The starting design is an antibody Fv directed against a HicB-like antitoxin domain-containing protein from the Parcubacteria group. It has no settled way of sitting on this target, as the modelling cannot place it with confidence. All structures and binding effects described here are inferred by computation, not observed in experiments.

Target sequence: MISFPSIKLTVNFIKDRKQVVAYSPALDISTVGKSEKHAKKRFQELVHIFLKDISERNVVAEVLTELGWRKITAPNRKSTWMPPDVHSINLKIPMVA

Starting design: VH: QVQLVQSGAEVKKPGSSVKVSCKASGGYLKYLRISWVRQAPGQGLEWMGWINQFDRKENYAQKFQGRVIITADESSNTAYMELNSLKSEDTAVYYCAKSRPGSSSDSGETSLGPLDIWGQGTMVTVSS VL: DIVLTQTPLSLPVSLGDQASISCRSSQSLVNSNGNNYLHWYLQKPGQSPKLLIYKASNRESGVPDRFSGSGSGTDFTLKISRVEAEDLGVYFCSQTISIFTTTFGAGTKLELK

Backbone model:
């Protein structure tokens, strides 16, 4: 079993007319809000749904590999996934059930 | 490796609609960014739009806004492009293609990758 | 919209010639991460486009090293050091600097004299 601890993800906020788009290059998903704060909140919910979906379908490795993530195993530690873009900030993302 | 296989050629009358399918194999289409690109005979490539299935946000080129509907069905692993109110100038080969994931800078500027996997194309002929 | 202008539109060559195709963008294609989001495709007759060069200068896997891409900002070049018969077809540049839109150049037909 591979767990998803707290993961640093880059999230970009792009103004599109009177809306703000939140986008993750690492996950290639987006959402829209009426403000950056609103878009961030909706995006955190979206990431949870995405991670839960791939875990429940047992396709984590296939999906993350296609998105350019790498599985890293320390000699004395469990495996973890490293996103393709190492430039990130810490975001609190709910654990995938 | 992901592969994209499209539905067969179609002949349509003006004013009708066409729905082209694009089935993925070797991957899960639900997690891919699929674009649609068309090419009129002897002409260049014209991007039509793409869809993100998780929040159902479509992004269509302005030229096709209101006439194109891009959808996907996860149970069949298939994307669809429907073009309505067909005219003779819509005669073209229609391609589906997968984008390579995007990347960003430290300042948050974000760009997408190229279209790295293409379907074989579907000829749609619109004739009176 | 970002406009890509390719020159020439038709490039007659003999086999073994060097070929050079230009793509000029109406706006800068450089991301602040240092990469240029300009890509090159080859479309052979009756086939889908095939990715050759991504991010201005990176050869896609399986692409011969006689293909090279260069340029930055608004001016980009694709070079073929020794044209072979399998290289004939239409070359397109494309940009993906924005996450919402993609545009293509009009194409350059590489053909025998």
């Amino acid at each position: 079993m591979i767990s998803f601890p707290s993961i640093k993800l880059t999230v970009n906020f792009i103004k599109d007319r009177k809306q703000v788009v939140a986008y993750s290059p690492a996950l290639d998903i987006s959402t829209v809000g009426k403000s950056e704060k609103h878009a961030k909140k909706r995006f955190q919910e979206l990431v949870h749904i995405f991670l839960k979906d791939i875990s429940e379908r047992n396709v984590v490795a296939e999906v993350l590999t296609e998105l350019g993530w790498r599985k890293i195993t320390a000699p004395n530690r469990k495996s973890t996934w490293m996103p393709p873009d190492v430039h990130s900030i810490n975001l609190k993302i709910p654990m995938v059930a | 490796q992901v592969q994209l296989v499209q539905s067969g050629a179609e002949v349509k009358k003006p004013g009708s609609s066409v729905k082209v399918s694009c089935k993925a194999s070797g991957g899960y289409l639900k997690y891919l960014r699929i674009s649609w690109v068309r090419q009129a005979p002897g002409q260049g490539l014209e991007w039509m739009g793409w869809i993100n299935q998780f929040d159902r946000k479509e992004n269509y080129a302005q030229k096709f806004q209101g006439r194109v509907i891009i959808t996907a069905d996860e149970s069949s692993n298939t994307a669809y492009m429907e073009l309505n109110s067909l005219k003779s100038e819509d005669t073209a080969v229609y391609y589906c293609a997968k984008s390579r994931p995007g990347s960003s800078s430290d300042s948050g500027e974000t760009s997408l990758g190229p279209l790295d996997i293409w379907g074989q194309g579907t000829m749609v002929t619109v004739s009176s | 919209d970002i406009v890509l202008t390719q020159t020439p539109l038709s490039l007659p060559v003999s086999l073994g010639d060097q070929a050079s195709i230009s793509c000029r963008s109406s706006q800068s294609l450089v991301n602040s991460n240092g990469n240029n989001y300009l890509h090159w495709y080859l479309q052979k007759p009756g086939q889908s486009p095939k990715l050759l060069i991504y991010k201005a200068s990176n050869r896609e896997s399986g692409v011969p090293d006689r293909f090279s891409g260069s340029g930055s900002g608004t001016d980009f070049t694709l070079k073929i050091s020794r044209v072979e018969a399998e290289d004939l077809g239409v070359y397109f540049c494309s940009q993906t600097i924005s996450i919402f839109t993609t545009t293509f150049g009009a194409g350059t037909k590489l053909e025998l004299k």

Numbering runs sequentially along each chain. Antibody residues are marked heavy or light, and all other residues belong to the target. The working design is the best one so far, and each step is made from it and compared with it.

## Step 1: light I99F

Light I99F is predicted to strengthen binding by a large margin. With isoleucine at this CDR-L3 position there is no dependable pose, whereas light Phe99 rests against the target's strand residues Ile14, Val21 and Tyr23. A broad aromatic ring plausibly covers this hydrophobic patch better than a smaller, branched side chain, giving the antibody an anchor. The mutant becomes the working design.

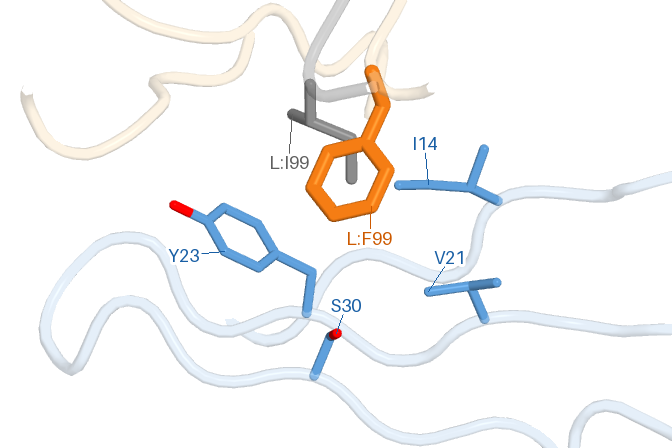
Light I99F beside target Ile14, Val21, Tyr23 and Ser30, with the old side chain in gray, the new one in orange and target residues in blue. Only one of the repeated predictions is pictured each time, with dashes for its possible hydrogen bonds; some don't hold up in repeat predictions, and the text doesn't count them.

## Step 2: heavy S104T + E109S

The predicted effect of heavy S104T + E109S, both in CDR-H3, is positive. Heavy Ser104 hydrogen-bonds to Asn12. Its replacement, heavy Thr104, sits among the target's loops instead: it packs against Pro25, Ala26 and Pro84, hydrogen-bonds to Asp85 and the Pro84 backbone, and forms a backbone hydrogen bond with Thr10. Threonine keeps a hydroxyl and adds a methyl group, which may suit this partly polar, partly hydrophobic site.

Heavy Glu109 has no lasting target contact, while heavy Ser109 makes a backbone hydrogen bond with Asn12, as heavy Gly108 now does too. Heavy Ser105 also comes against Asp85, and heavy Leu112 takes over from heavy Thr110 on Tyr23. The credit cannot be divided between the mutations, and both enter the working design.

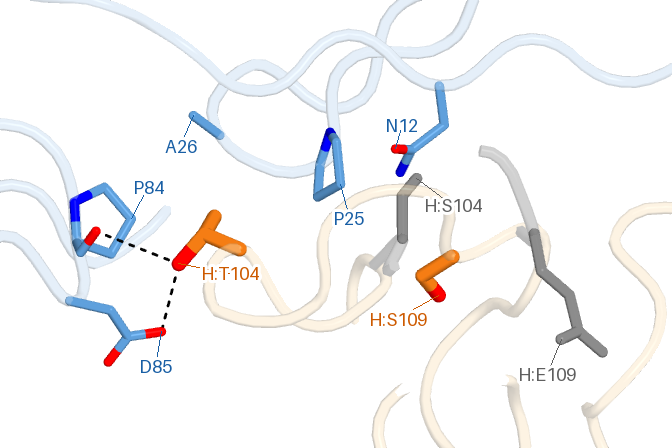
Heavy S104T + E109S with target Asn12, Pro25, Ala26, Pro84 and Asp85, the old binder overlaid on the new pose.

## Step 3: heavy S105E

With heavy S105E, the design is predicted to bind much more weakly. Heavy Ser105 lies against Asp85, but the glutamate finds no stable partner. Next door, heavy Thr104 loses its packing with Pro25 and Ala26 and its hydrogen bond to the Pro84 backbone. Repulsion between the new carboxylate and Asp85 may push this part of CDR-H3 away. Serine stays.

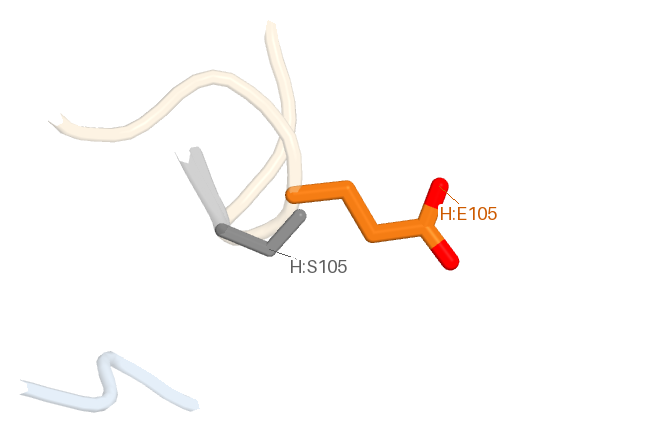
Heavy S105E, with the old binder overlaid on the new pose and no target residue near enough to draw.

## Step 4: heavy R33K + T110V

Heavy R33K + T110V ranks far lower than the working design. In CDR-H1, heavy Arg33 holds Asp28 through both a salt bridge and a hydrogen bond to its backbone, and lysine keeps only the salt bridge. Heavy Val110 extends the threonine's contact with Ile14 to Asn12 and Tyr23. However, the pose shifts: heavy Asn52 releases the Asp28 backbone, and heavy Phe54 leaves Ile49 and Asp53. Arginine's branched set of hydrogen-bond donors may help fix the orientation, although neither mutation is tested alone. Both are dropped.

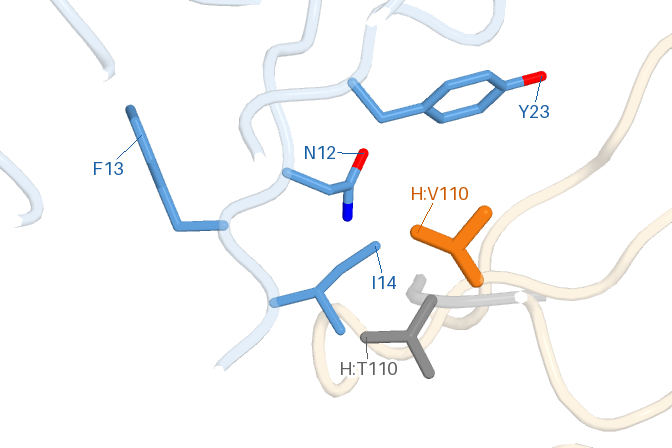
Heavy T110V with target Asn12, Phe13, Ile14 and Tyr23.

## Step 5: heavy G108Y + L112F

Heavy G108Y + L112F is predicted to impair binding severely. Heavy Gly108 makes a backbone hydrogen bond with Asn12, which the tyrosine only grazes. Heavy Phe112 packs against Tyr23 just as the leucine does, and heavy Ser105 loses Asp85. The loop may need glycine's flexibility to bring its backbone up to the target strand, but the phenylalanine could share the blame. Neither mutation is kept.

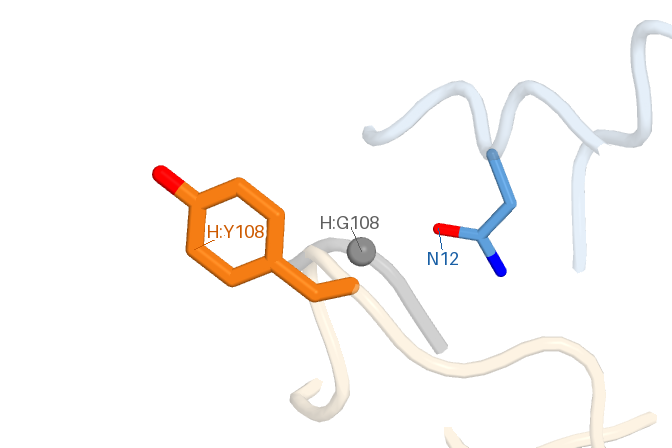
Heavy G108Y next to target Asn12.

## Step 6: heavy G102Q

Heavy G102Q has a strongly negative predicted effect. Heavy Gly102, in CDR-H3, forms a backbone hydrogen bond with Tyr23, and with glutamine here the antibody can no longer be placed reliably. Such a close approach probably leaves little room for a side chain, or needs a backbone shape that glycine adopts most easily. The glycine remains.

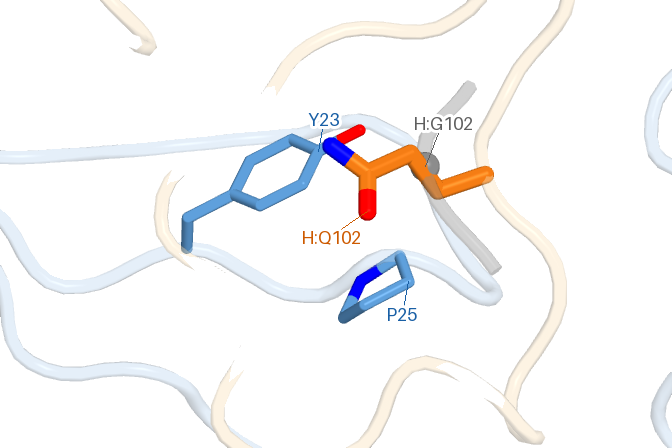
Heavy G102Q with target Tyr23 and Pro25.

## Step 7: heavy Y31F + S109K

The heavy Y31F + S109K variant is predicted to bind far more weakly. Heavy Tyr31, in CDR-H1, packs against the helical residues Phe50, Ile54, Val59 and Val63 and hydrogen-bonds to Asp53 and Arg57. Phenylalanine retains most of that packing but loses Val59 and, having no hydroxyl, the hydrogen bonds. Heavy Lys109 gives up the serine's backbone hydrogen bond and only brushes Asn12, though heavy Thr110 picks up a hydrogen bond there. Heavy Phe54 also slips off Ile49 and Asp53. Either mutation could be responsible, and the pair is set aside.

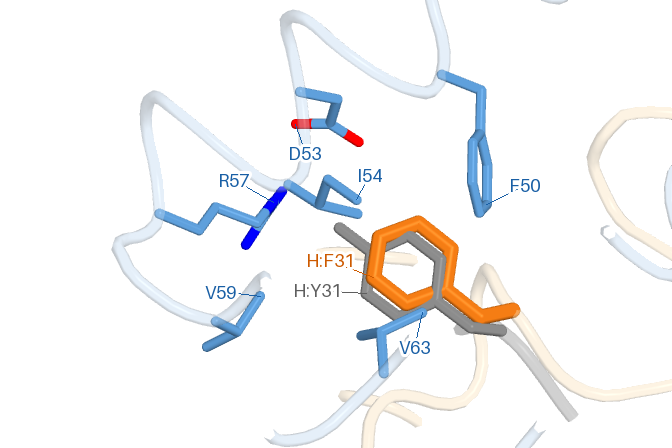
Heavy Y31F among target Phe50, Asp53, Ile54, Arg57, Val59 and Val63.

## Step 8: heavy N52Y

Heavy N52Y is predicted to weaken binding. Like the asparagine at this CDR-H2 position, the tyrosine hydrogen-bonds to the Asp28 backbone, and it adds packing with Asp28 and Ile29. The only contact lost is the one between heavy Ser105 and Asp85, so the contacts do not readily explain the result. The ring may simply be too bulky here. Asparagine is retained.

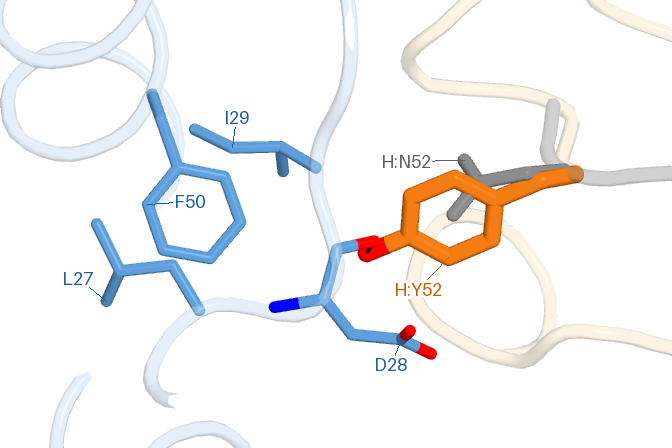
Heavy N52Y with target Leu27, Asp28, Ile29 and Phe50.

## Step 9: heavy D55T

Heavy D55T ranks much lower. Heavy Asp55, in CDR-H2, lies against Ser30 and hydrogen-bonds to both its side chain and its backbone, whereas threonine merely packs against Thr31. Heavy Asn52 moves over to bond with Ser30, and both it and heavy Arg33 lose the Asp28 backbone. The carboxylate seems to keep the antibody's polar groups aligned with this target strand. The working design keeps its aspartate.

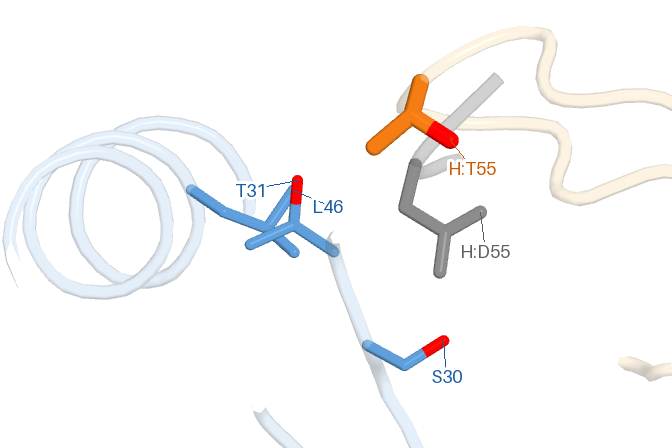
Heavy D55T with target Ser30, Thr31 and Leu46, the old binder overlaid on the new pose.

## Step 10: heavy Y31H + F54R

For heavy Y31H + F54R, the predicted effect is sharply negative, and no trustworthy pose remains. In the working design, heavy Phe54 of CDR-H2 nestles against Ile29, Leu46, Ile49, Phe50 and Asp53, while heavy Tyr31 covers the adjoining helical surface. A smaller, more polar histidine and a charged arginine are probably poor substitutes on so hydrophobic a face, though their separate effects are unknown. Both mutations are discarded.

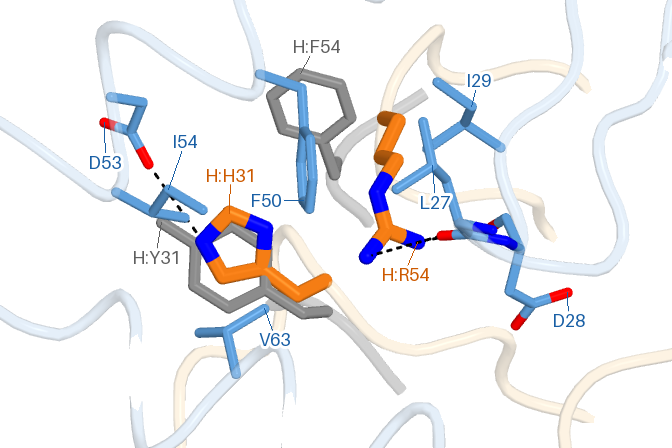
Heavy Y31H + F54R with target Leu27, Asp28, Ile29, Phe50, Asp53, Ile54 and Val63.

## Step 11: heavy Y31F

On its own, heavy Y31F is predicted to weaken binding greatly. The ring still meets Phe50, Ile54 and Val63 and now leans on Arg57, but the Val59 contact and the hydrogen bonds to Asp53 and Arg57 disappear. Heavy Phe54 also loses Asp53. Since only a hydroxyl has been removed, those hydrogen bonds appear to matter a great deal. This mutation could account for the step 7 result by itself, leaving the effect of heavy S109K unresolved. Tyrosine stays.

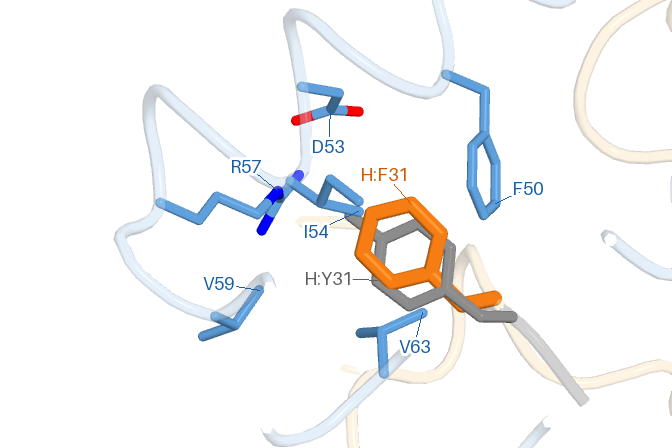
The single mutation heavy Y31F with target Phe50, Asp53, Ile54, Arg57, Val59 and Val63.

## Step 12: heavy K57M + T110P

Heavy K57M + T110P is predicted to improve binding. In CDR-H2, heavy Lys57 touches Thr31, whereas the uncharged, flexible methionine settles against Val21, Ser30 and Val32. Heavy Pro110 keeps the threonine's Ile14 contact and adds Asn12, Phe13 and Tyr23. Heavy Asp106 gains a backbone hydrogen bond with Asn12 as heavy Ser109 loses its own, and heavy Thr104 and heavy Ser105 give up packing on Pro84 and Asp85, respectively.

Both new side chains plausibly suit the hydrophobic strand surface, and proline may also stiffen CDR-H3. Neither can be credited alone, especially as valine made similar contacts at heavy position 110 in the lower-ranked pair of step 4. Both join the working design.

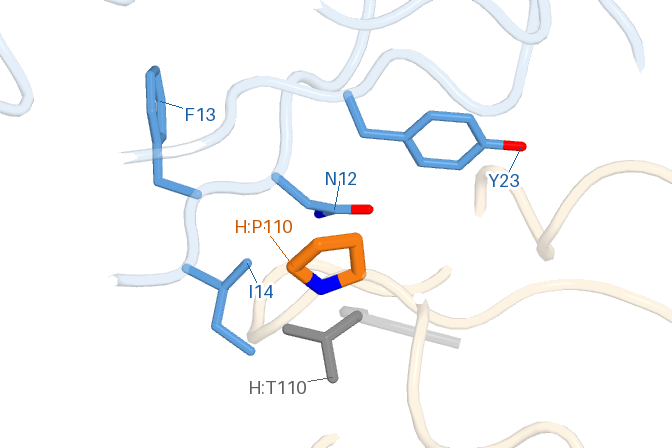
Heavy T110P with target Asn12, Phe13, Ile14 and Tyr23.

## Step 13: heavy K30R

Heavy K30R leaves predicted binding essentially unchanged. Lysine and arginine at this CDR-H1 position each form a salt bridge with Asp53 while lying near the like-charged Arg57. The arginine also packs against Arg57, but heavy Tyr31 loses its hydrogen bond to that residue and heavy Glu74 its packing there. These changes may cancel out. The working design keeps lysine.

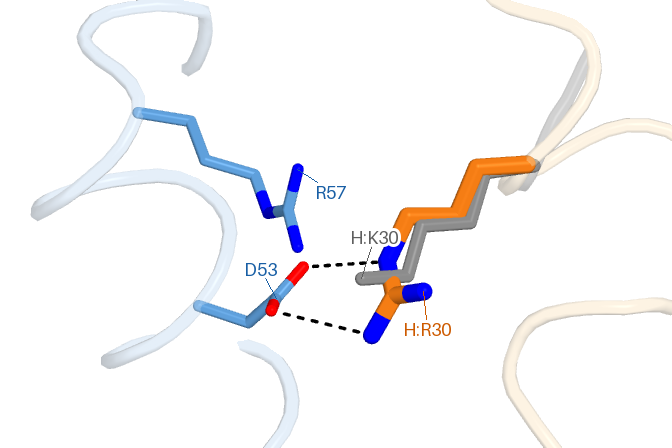
Heavy K30R with target Asp53 and Arg57.

## Step 14: heavy K30R + N52F

Heavy K30R + N52F is predicted to bind more weakly. Heavy Arg30 makes the same contacts as in step 13, where it was neutral, which points to heavy N52F as the likely cause. Phenylalanine trades the asparagine's hydrogen bond to the Asp28 backbone for packing against Asp28 and Ile29, and heavy Met57 loses Ser30. Tyrosine preserved that hydrogen bond in step 8 and still ranked lower, so bulk is the more consistent explanation. The pair is not carried forward.

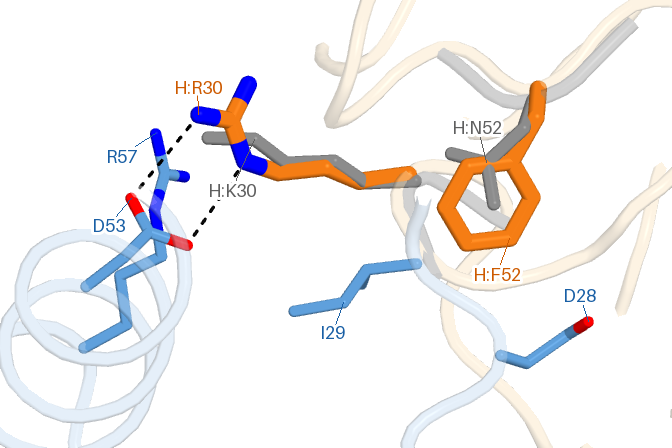
Heavy K30R + N52F with target Asp28, Ile29, Asp53 and Arg57.

## Step 15: heavy S111A

The predicted effect of heavy S111A is negative. Serine and alanine alike make only glancing contact with Tyr23, so direct contacts do not explain it. Elsewhere in CDR-H3, heavy Thr104 loses its hydrogen bond to the Pro84 backbone and heavy Asp106 its backbone bond with Asn12, hinting that the serine helps shape the loop. Serine is kept.

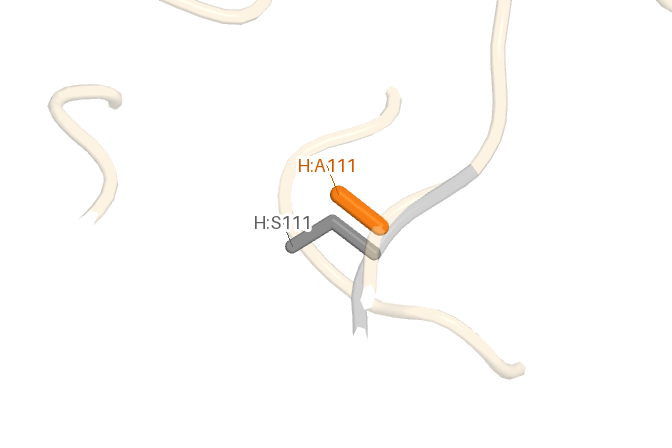
Heavy S111A, with no target residue near enough to draw.

## What the target wants from a binder

The best design overall comes from step 12 and carries light I99F with heavy K57M + S104T + E109S + T110P. It ranks far higher than the starting design, and its interface is predicted with confidence.

Final design: VH: QVQLVQSGAEVKKPGSSVKVSCKASGGYLKYLRISWVRQAPGQGLEWMGWINQFDRMENYAQKFQGRVIITADESSNTAYMELNSLKSEDTAVYYCAKSRPGSTSDSGSPSLGPLDIWGQGTMVTVSS VL: DIVLTQTPLSLPVSLGDQASISCRSSQSLVNSNGNNYLHWYLQKPGQSPKLLIYKASNRESGVPDRFSGSGSGTDFTLKISRVEAEDLGVYFCSQTISFFTTTFGAGTKLELK

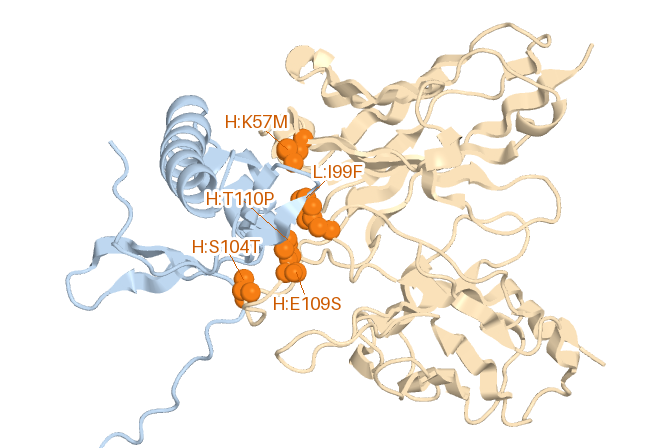
The whole final complex, with the target in pale blue, the binder in pale orange and side chains that differ from the start as orange spheres.

On the target's strands, the predictions favor hydrophobic cover around Ile14, Val21, Tyr23 and Val32. The aromatic light Phe99 has the clearest support, and it is joined by light Phe100 and heavy Met57, Pro110 and Leu112. On the helical face around Phe50, they favor the rings of heavy Phe54 and heavy Tyr31, the latter with its hydroxyl available to Asp53 and Arg57. Salt bridges border this region, linking heavy Lys30 (or arginine) to Asp53, heavy Glu74 to Arg57 and heavy Lys98 to Glu66.

Along the stretch from Asp28 to Ser30, the favored partners are polar: heavy Arg33, a compact heavy Asn52 and the carboxylate of heavy Asp55. CDR-H3 fares best with small residues, including heavy Gly102 and Gly108 for backbone bonds to Tyr23 and Asn12, heavy Thr104 among the target's loops, and serine at heavy positions 105 and 111.

The predictions argue against enlarging those glycines, placing an acidic side chain at heavy position 105 near Asp85, putting a ring at heavy position 52, or giving up the hydrogen bonds of heavy Tyr31 and heavy Asp55. Added packing alone is no guarantee of tighter predicted binding.